Client: My target is a DUF2286 domain-containing protein from Ignisphaera, possibly just one domain of it: MSREWIDRLKKVFEELGISYEIEEAVRIHINDMIVQISEGGEGEMNVSISVALPSSEVSVDDVSKYARDIEKAFNLAARLNRGELLYELDTSLPSYPTLYITRVYRDKDALVNDLINALRSVVHGSTVSSH

The starting nanobody is: EVQLVESGGGLVQAGGSLRLSCAASGSTFSHLAMRWYRQAPGKQRELVASILAGGTTTYVDSVKGRFTISRDNAENTLYLQMNSLKPEDTAVYYCWDLVVFSGKEEYWGQGTQVTVSS

A model of the two together, with the target as the first chain:
């Protein structure tokens, strides 16, 4: 099966210095976040942003350490605005609560274009001098 | 499959230092977080320190300023530097790894004993 959308994204990941893994889905690492790009049923494409939330064991002084990635996650999701938006809170592991923000596209080219633009904005905004 | 092997435990006098290591094999998977837990005799297992995928660290209040969690990505090894040790730090210390494979999967080490004498 052709994986042309993966090849287009790999070029951009390498250009931006984004670490990635490819198994049954493409996973990329932005700070402490995991962003997974995968094919769904019947032509759907999913972008799922995984963000760690502070558990009850996190002290008040450390809560702000999570805020930057939460903000980046919302910014990234907002830029994927042609996809359906899904929120999911996973507390099945109470010591590691996770917010998933998923955008579902029905057009692979639209997702790839929106994601490339979003990553360039988010990564560029995070670093000024080095990549 | 991830396997975790701890080392570095032992007996130390109060005020002393130890460095725990946890070597993780199978590290080609995404690591969401790695942690140190400890369990003292007769007590429940408790979180000591956590490090997230991008390097963000958190600590339980009782060890802040004394313990430092770190990870060596090249060696795929988790560390816990323990300074200014107190008798109440006596416990079995466990390495914990949360990875993404087909879903979130937890792995535990077998533990290493730390004993702090007064």
């Amino acid at each position: 099966m052709s994986r042309e959308w993966i090849d287009r994204l790999k070029k951009v990941f390498e250009e931006l210095g984004i670490s990635y893994e490819i198994e049954e889905a493409v996973r990329i690492h932005i700070n402490d976040m995991i962003v997974q790009i995968s094919e769904g049923g019947e032509g759907e494409m999913n972008v799922s942003i995984s963000v760690a939330l502070p558990s009850s064991e996190v002290s008040v002084d450390d809560v702000s350490k999570y805020a930057r990635d939460i903000e980046k996650a919302f910014n990234l999701a907002a830029r994927l605005n042609r996809g359906e938006l899904l929120y999911e809170l996973d507390t099945s592991l109470p010591s590691y609560p996770t917010l998933y923000i998923t955008r579902v596209y029905r057009d692979k080219d639209a997702l790839v274009n929106d994601l490339i633009n979003a990553l360039r904005s988010v990564v560029h905004g995070s670093t000024v001098s080095s990549h | 499959e991830v396997q975790l092997v701890e080392s570095g435990g032992g007996l130390v006098q109060a005020g002393g230092s130890l460095r725990l290591s946890c070597a993780a094999s199978g590290s080609t998977f995404s690591h969401l977080a790695m942690r140190w837990y400890r369990q003292a005799p007769g007590k429940q297992r408790e979180l000591v320190a956590s490090i997230l995928a991008g390097g963000t660290t958190t600590y339980v209040d009782s060890v802040k300023g004394r313990f430092t969690i770190s990870r060596d990505n090249a060696e795929n090894t988790l560390y816990l530097q323990m300074n200014s040790l107190k008798p109440e730090d006596t416990a079995v210390y466990y390495c914990w790894d949360l990875v993404v494979f087909s879903g979130k999967e937890e792995y535990w080490g077998q533990g290493t004993q730390v004993t702090v004498s007064s």

How does it sit?

Consultant: Every structure and binding outcome here is a computed prediction, with nothing measured. Numbering runs sequentially along each chain, not by an antibody scheme. The nanobody's CDR1 reaches target Glu21, Ile34 and Tyr96. CDR2 lies against target Asp32, Lys65 and Tyr66, while CDR3 meets target Asp90, Leu93 and Tyr96.

Client: What does Phe29→Leu/Gly54→Arg do, across CDR1 and CDR2?

Consultant: It is expected to reduce affinity sharply, leaving no reliable pose. In the incumbent, our best design so far, Phe29 rests on target Glu23, and Gly54's backbone hydrogen-bonds to target Asn31 and Asp32. Arginine may crowd that close approach, but either mutation could be responsible.

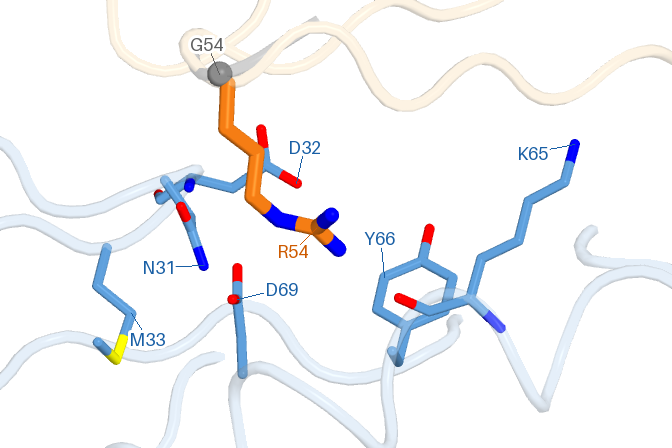
Gly54→Arg laid onto the earlier pose near target Asn31 and Asp32, with the old residue gray, the new one orange and target residues blue. Dashes in these pictures mark polar contacts in a single prediction; some don't hold up in repeat predictions, and the text doesn't count them.

Client: And Leu52→Val/Gly55→Tyr, both in CDR2?

Consultant: Computed binding goes far down, and the placement becomes uncertain. Leu52 lies against target Asp32 and Tyr66, and Gly55's backbone bonds to that aspartate. Valine may fall short, or tyrosine may distort the turn.

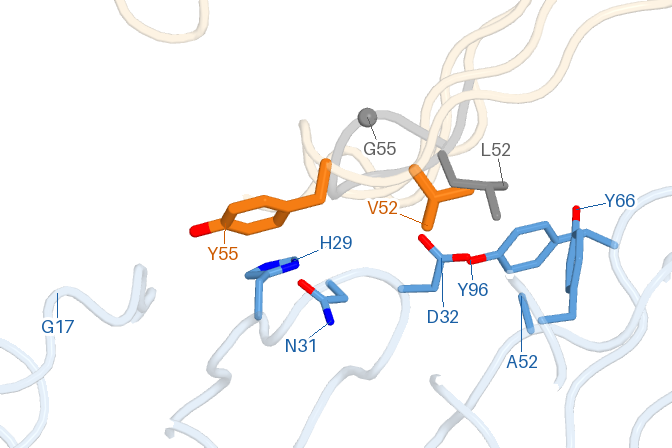
Leu52→Val/Gly55→Tyr with target Asp32, Tyr66 and Tyr96.

Client: What about Thr56→Lys/Leu98→Ile, in CDR2 and CDR3?

Consultant: The pair is predicted to be strongly deleterious, with no dependable pose. Thr56 hydrogen-bonds to target Asp32 beside target Lys65, which might repel another lysine. Leu98 covers target Leu93 and Tyr96, where isoleucine's different branching could also matter.

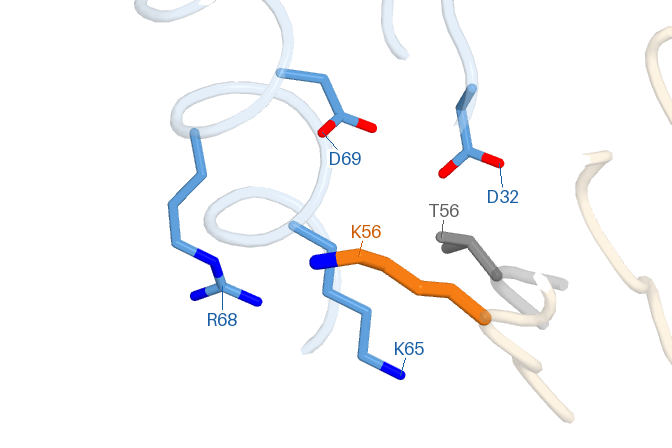
Thr56→Lys with target Asp32, Lys65 and Arg68.

Client: Leu32→Val alone, in CDR1?

Consultant: Computed binding drops steeply. Leu32 nestles against target Ile34 and Tyr96, whereas the valine variant finds no convincing pose. Branching next to the backbone may fit poorly here.

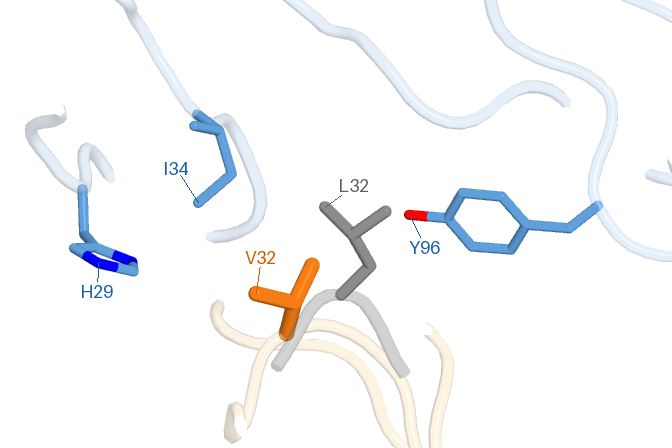
Leu32→Val laid onto the earlier pose near target His29, Ile34 and Tyr96.

Client: How does Ser30→Asn fare in that loop?

Consultant: It is expected to enhance affinity and becomes the incumbent. Asparagine keeps serine's hydrogen bond to target Glu21, and the nanobody's Phe29 gains a backbone bond to target His29. The longer polar side chain may let the loop settle better.

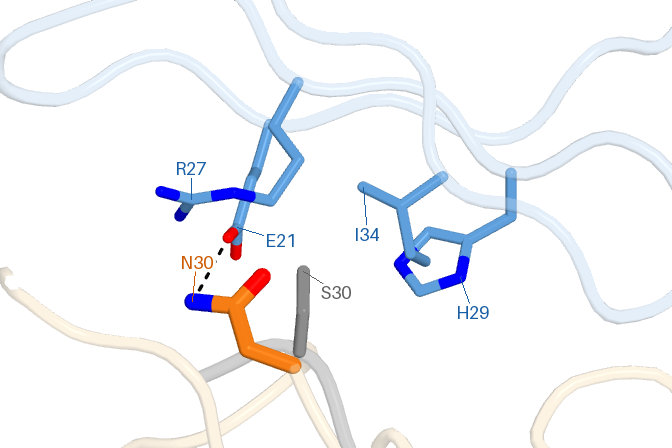
Ser30→Asn with target Glu21, Arg27 and His29.

Client: Next, Gly54→Thr/Trp96→Met, in CDR2 and CDR3?

Consultant: Predicted binding falls a long way, and no trustworthy pose emerges. The nanobody's Trp96 only grazes target Leu93, while Gly54 bonds to target Asn31 and Asp32. That makes glycine's loss the likelier cause, though tryptophan could be supporting the nanobody's own structure.

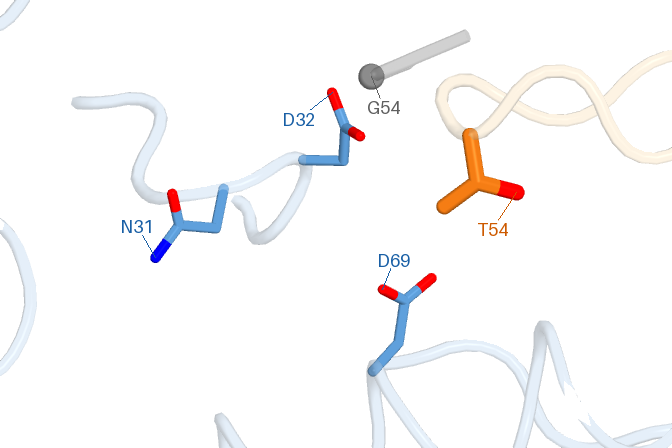
Gly54→Thr with target Asn31, Asp32 and Asp69.

Client: What happens with Leu52→Tyr in CDR2?

Consultant: This is predicted to be beneficial, and we carry it forward. Like leucine, tyrosine contacts target Asp32, but it also reaches target Lys65 and Tyr96 and hydrogen-bonds to target Tyr66. A broad ring with a polar tip seems to suit this mixed surface, despite some lost bonds, including nanobody Gly54's to target Asn31.

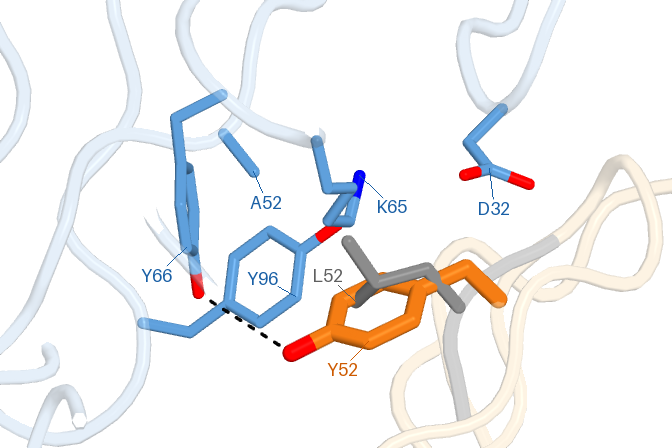
Leu52→Tyr with target Asp32, Lys65, Tyr66 and Tyr96.

Client: And Ala33→Gly/Val100→Thr, in CDR1 and CDR3?

Consultant: Computed binding goes down, so the incumbent stays. Where valine only brushes target Ile34, threonine hydrogen-bonds to target Tyr100. However, glycine gives up most of alanine's contact with target Tyr96. That lost methyl group may outweigh the new bond, though the effects are not separated.

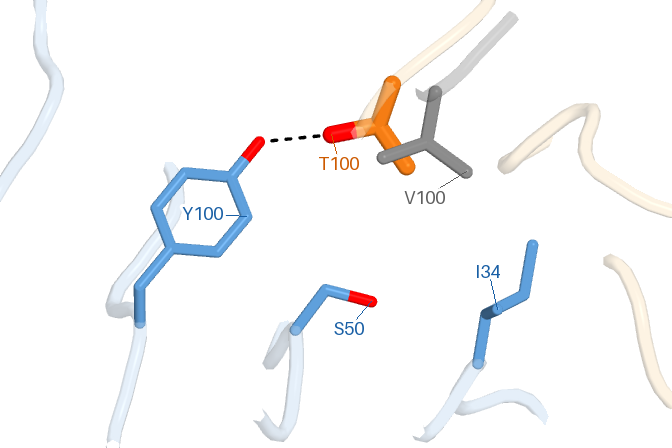
Val100→Thr with target Ile34, Ser50 and Tyr100.

Client: Thr56→Gln by itself, in CDR2?

Consultant: It is expected to reduce affinity greatly, with no credible pose. In the incumbent, Thr56 hydrogen-bonds to target Asp32 and Arg68 and leans on target Lys65. Glutamine is neutral, so charge repulsion cannot explain this result. The site probably needs a short side chain, which would fit the lysine variant too.

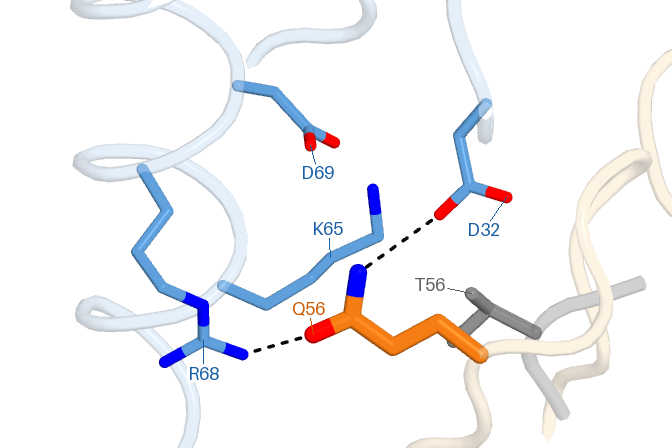
Thr56→Gln with target Asp32, Lys65 and Arg68.

Client: What of Leu32→Ser/Thr58→Ala, in CDR1 and CDR2?

Consultant: Computed binding goes up, making this the incumbent. Serine leaves target Ile34 but stays against target Tyr96 and adds a hydrogen bond to it, which valine's side chain cannot offer. The nanobody's Ala53 and Phe101 now cover target Ile34. Ala58 loses threonine's contact with target Asp62 and just skims target Asp61. Neither mutation can take sole credit.

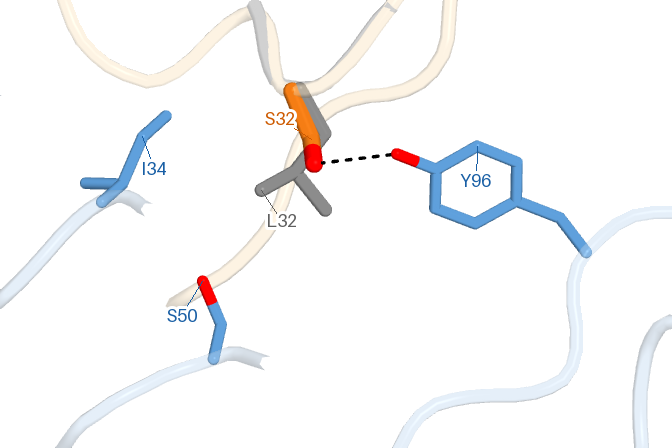
Leu32→Ser with target Ile34, Ser50 and Tyr96.

Client: Suppose we revert Tyr52→Leu?

Consultant: That is predicted to be highly deleterious. Leucine still touches target Asp32, Tyr66 and Tyr96, but loses the hydrogen bond to Tyr66 and the contact with target Lys65. The nanobody's Ser32 also loses its bond to target Tyr96, suggesting that the ring helps position CDR1.

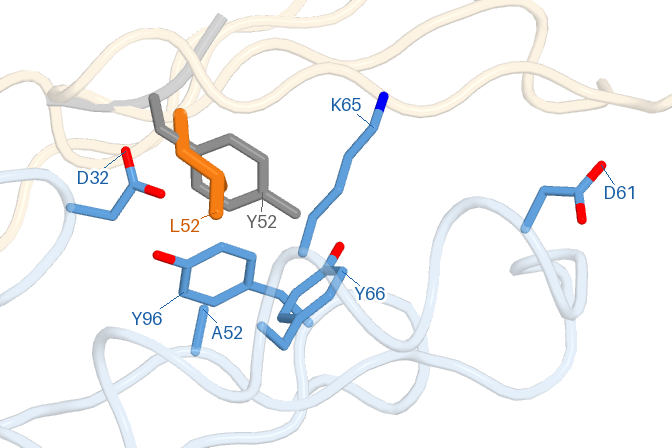
Tyr52→Leu with target Asp32, Lys65, Tyr66 and Tyr96.

Client: And Ser32→Leu/Gly54→Ala, in CDR1 and CDR2?

Consultant: Expected affinity falls sharply, without a settled pose. Leucine cannot make serine's bond to target Tyr96, and alanine adds bulk where Gly54's backbone meets target Asp32. Earlier incumbents tolerate Leu32, so suspicion falls on Gly54, although it is never replaced alone.

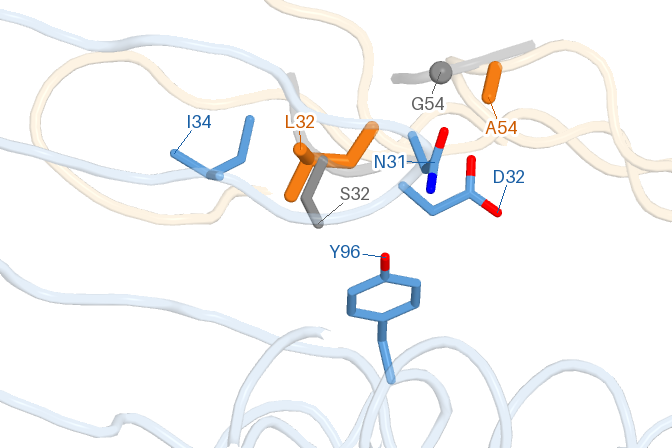
Ser32→Leu/Gly54→Ala with target Asn31, Asp32, Ile34 and Tyr96.

Client: How about Tyr52→Leu/Phe101→Leu, in CDR2 and CDR3?

Consultant: Computed binding goes far down, and the pose is unresolved. Besides Tyr52's bond to target Tyr66, the variant removes Phe101's ring, which spreads over target Ile34, Gln36, Ser48, Ser50 and Tyr100. Since Tyr52→Leu is already costly alone, Phe101's share is unclear.

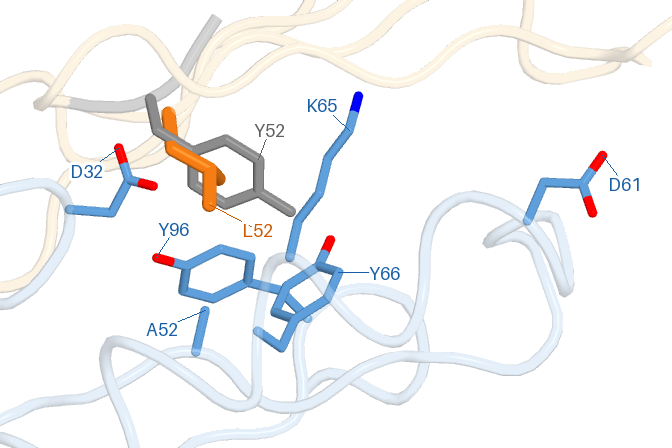
Tyr52→Leu with target Asp32, Lys65, Tyr66 and Tyr96.

Client: What does His31→Val/Glu105→Arg do, in CDR1 and CDR3?

Consultant: The pair is expected to enhance affinity, and both mutations are kept. Valine, like histidine, only grazes target Ile34. Arginine brushes target Leu93, whereas glutamate has no lasting contact. Elsewhere, nanobody Asn30, Arg35 and Leu47 gain contacts with target Arg27, Tyr96 and Glu57, respectively. The mutated residues' own contacts do not explain the gain.

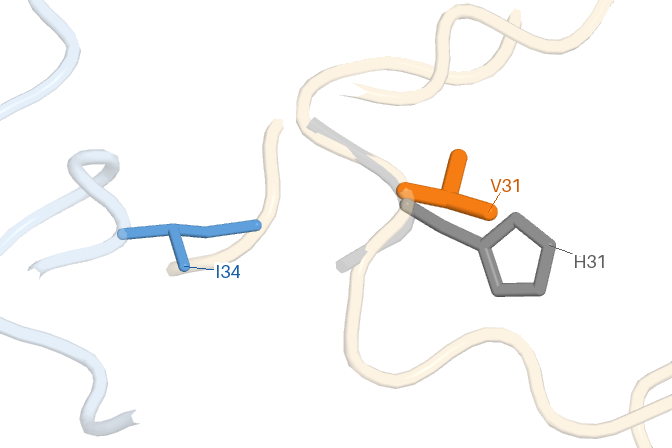
His31→Val with target Ile34.

Client: And Arg35→Ser/Arg105→Val, in the same two loops?

Consultant: It is predicted to be severely deleterious. Arg35 forms a salt bridge with target Glu57, bonds to the backbone of target Ser95 and lies against target Tyr96. Serine offers only a hydrogen bond to Tyr96, and the nanobody's Tyr37 and Leu47 also let go of Glu57. Val105 loses just a glancing contact with target Leu93, so losing Arg35 probably matters more.

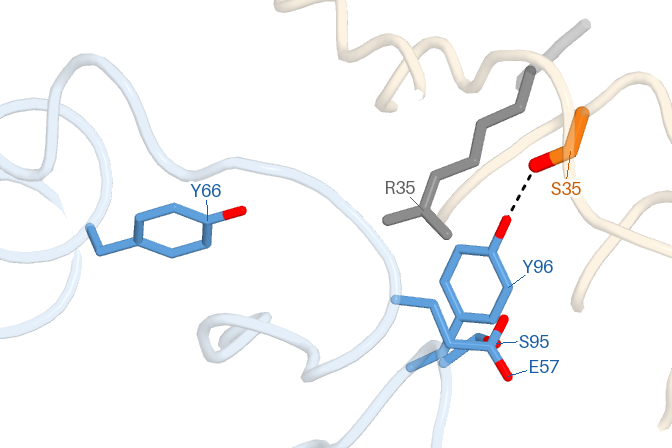
Arg35→Ser with target Glu57, Ser95 and Tyr96.

Client: Which design comes out best overall?

Consultant: The one carrying Ser30→Asn/His31→Val/Leu32→Ser/Leu52→Tyr/Thr58→Ala/Glu105→Arg. Its predicted binding is far better than the starting design's, and its modelled interface is confident.

Its sequence is: EVQLVESGGGLVQAGGSLRLSCAASGSTFNVSAMRWYRQAPGKQRELVASIYAGGTTAYVDSVKGRFTISRDNAENTLYLQMNSLKPEDTAVYYCWDLVVFSGKREYWGQGTQVTVSS

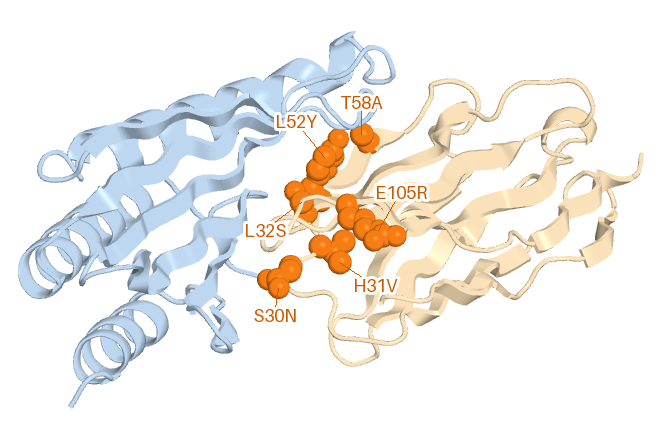
The whole final complex, with the target pale blue, the nanobody pale orange and side chains that differ from the start as orange spheres.

Client: So what does this target want from a binder?

Consultant: The predictions favor surrounding target Tyr96 with the nanobody's small Ser32 and Ala33, long Arg35 and aromatic Tyr52. Tyr52, which also bonds to target Tyr66, has the clearest support, along with polar Asn30 near target Glu21 and Arg27. Target Asp32 appears to need a compact CDR2 turn of Gly54, Gly55 and Thr56.

The models also pair nanobody Arg35 and Lys104 with target Glu57 and Asp90, and lay nanobody Phe29 and Phe101 across the target's strands, though none of these is tested alone. In the nanobody, the predictions argue against valine at 32, leucine at 52 and long side chains at 56. More tentatively, they discourage replacing either glycine in the turn or shortening Arg35.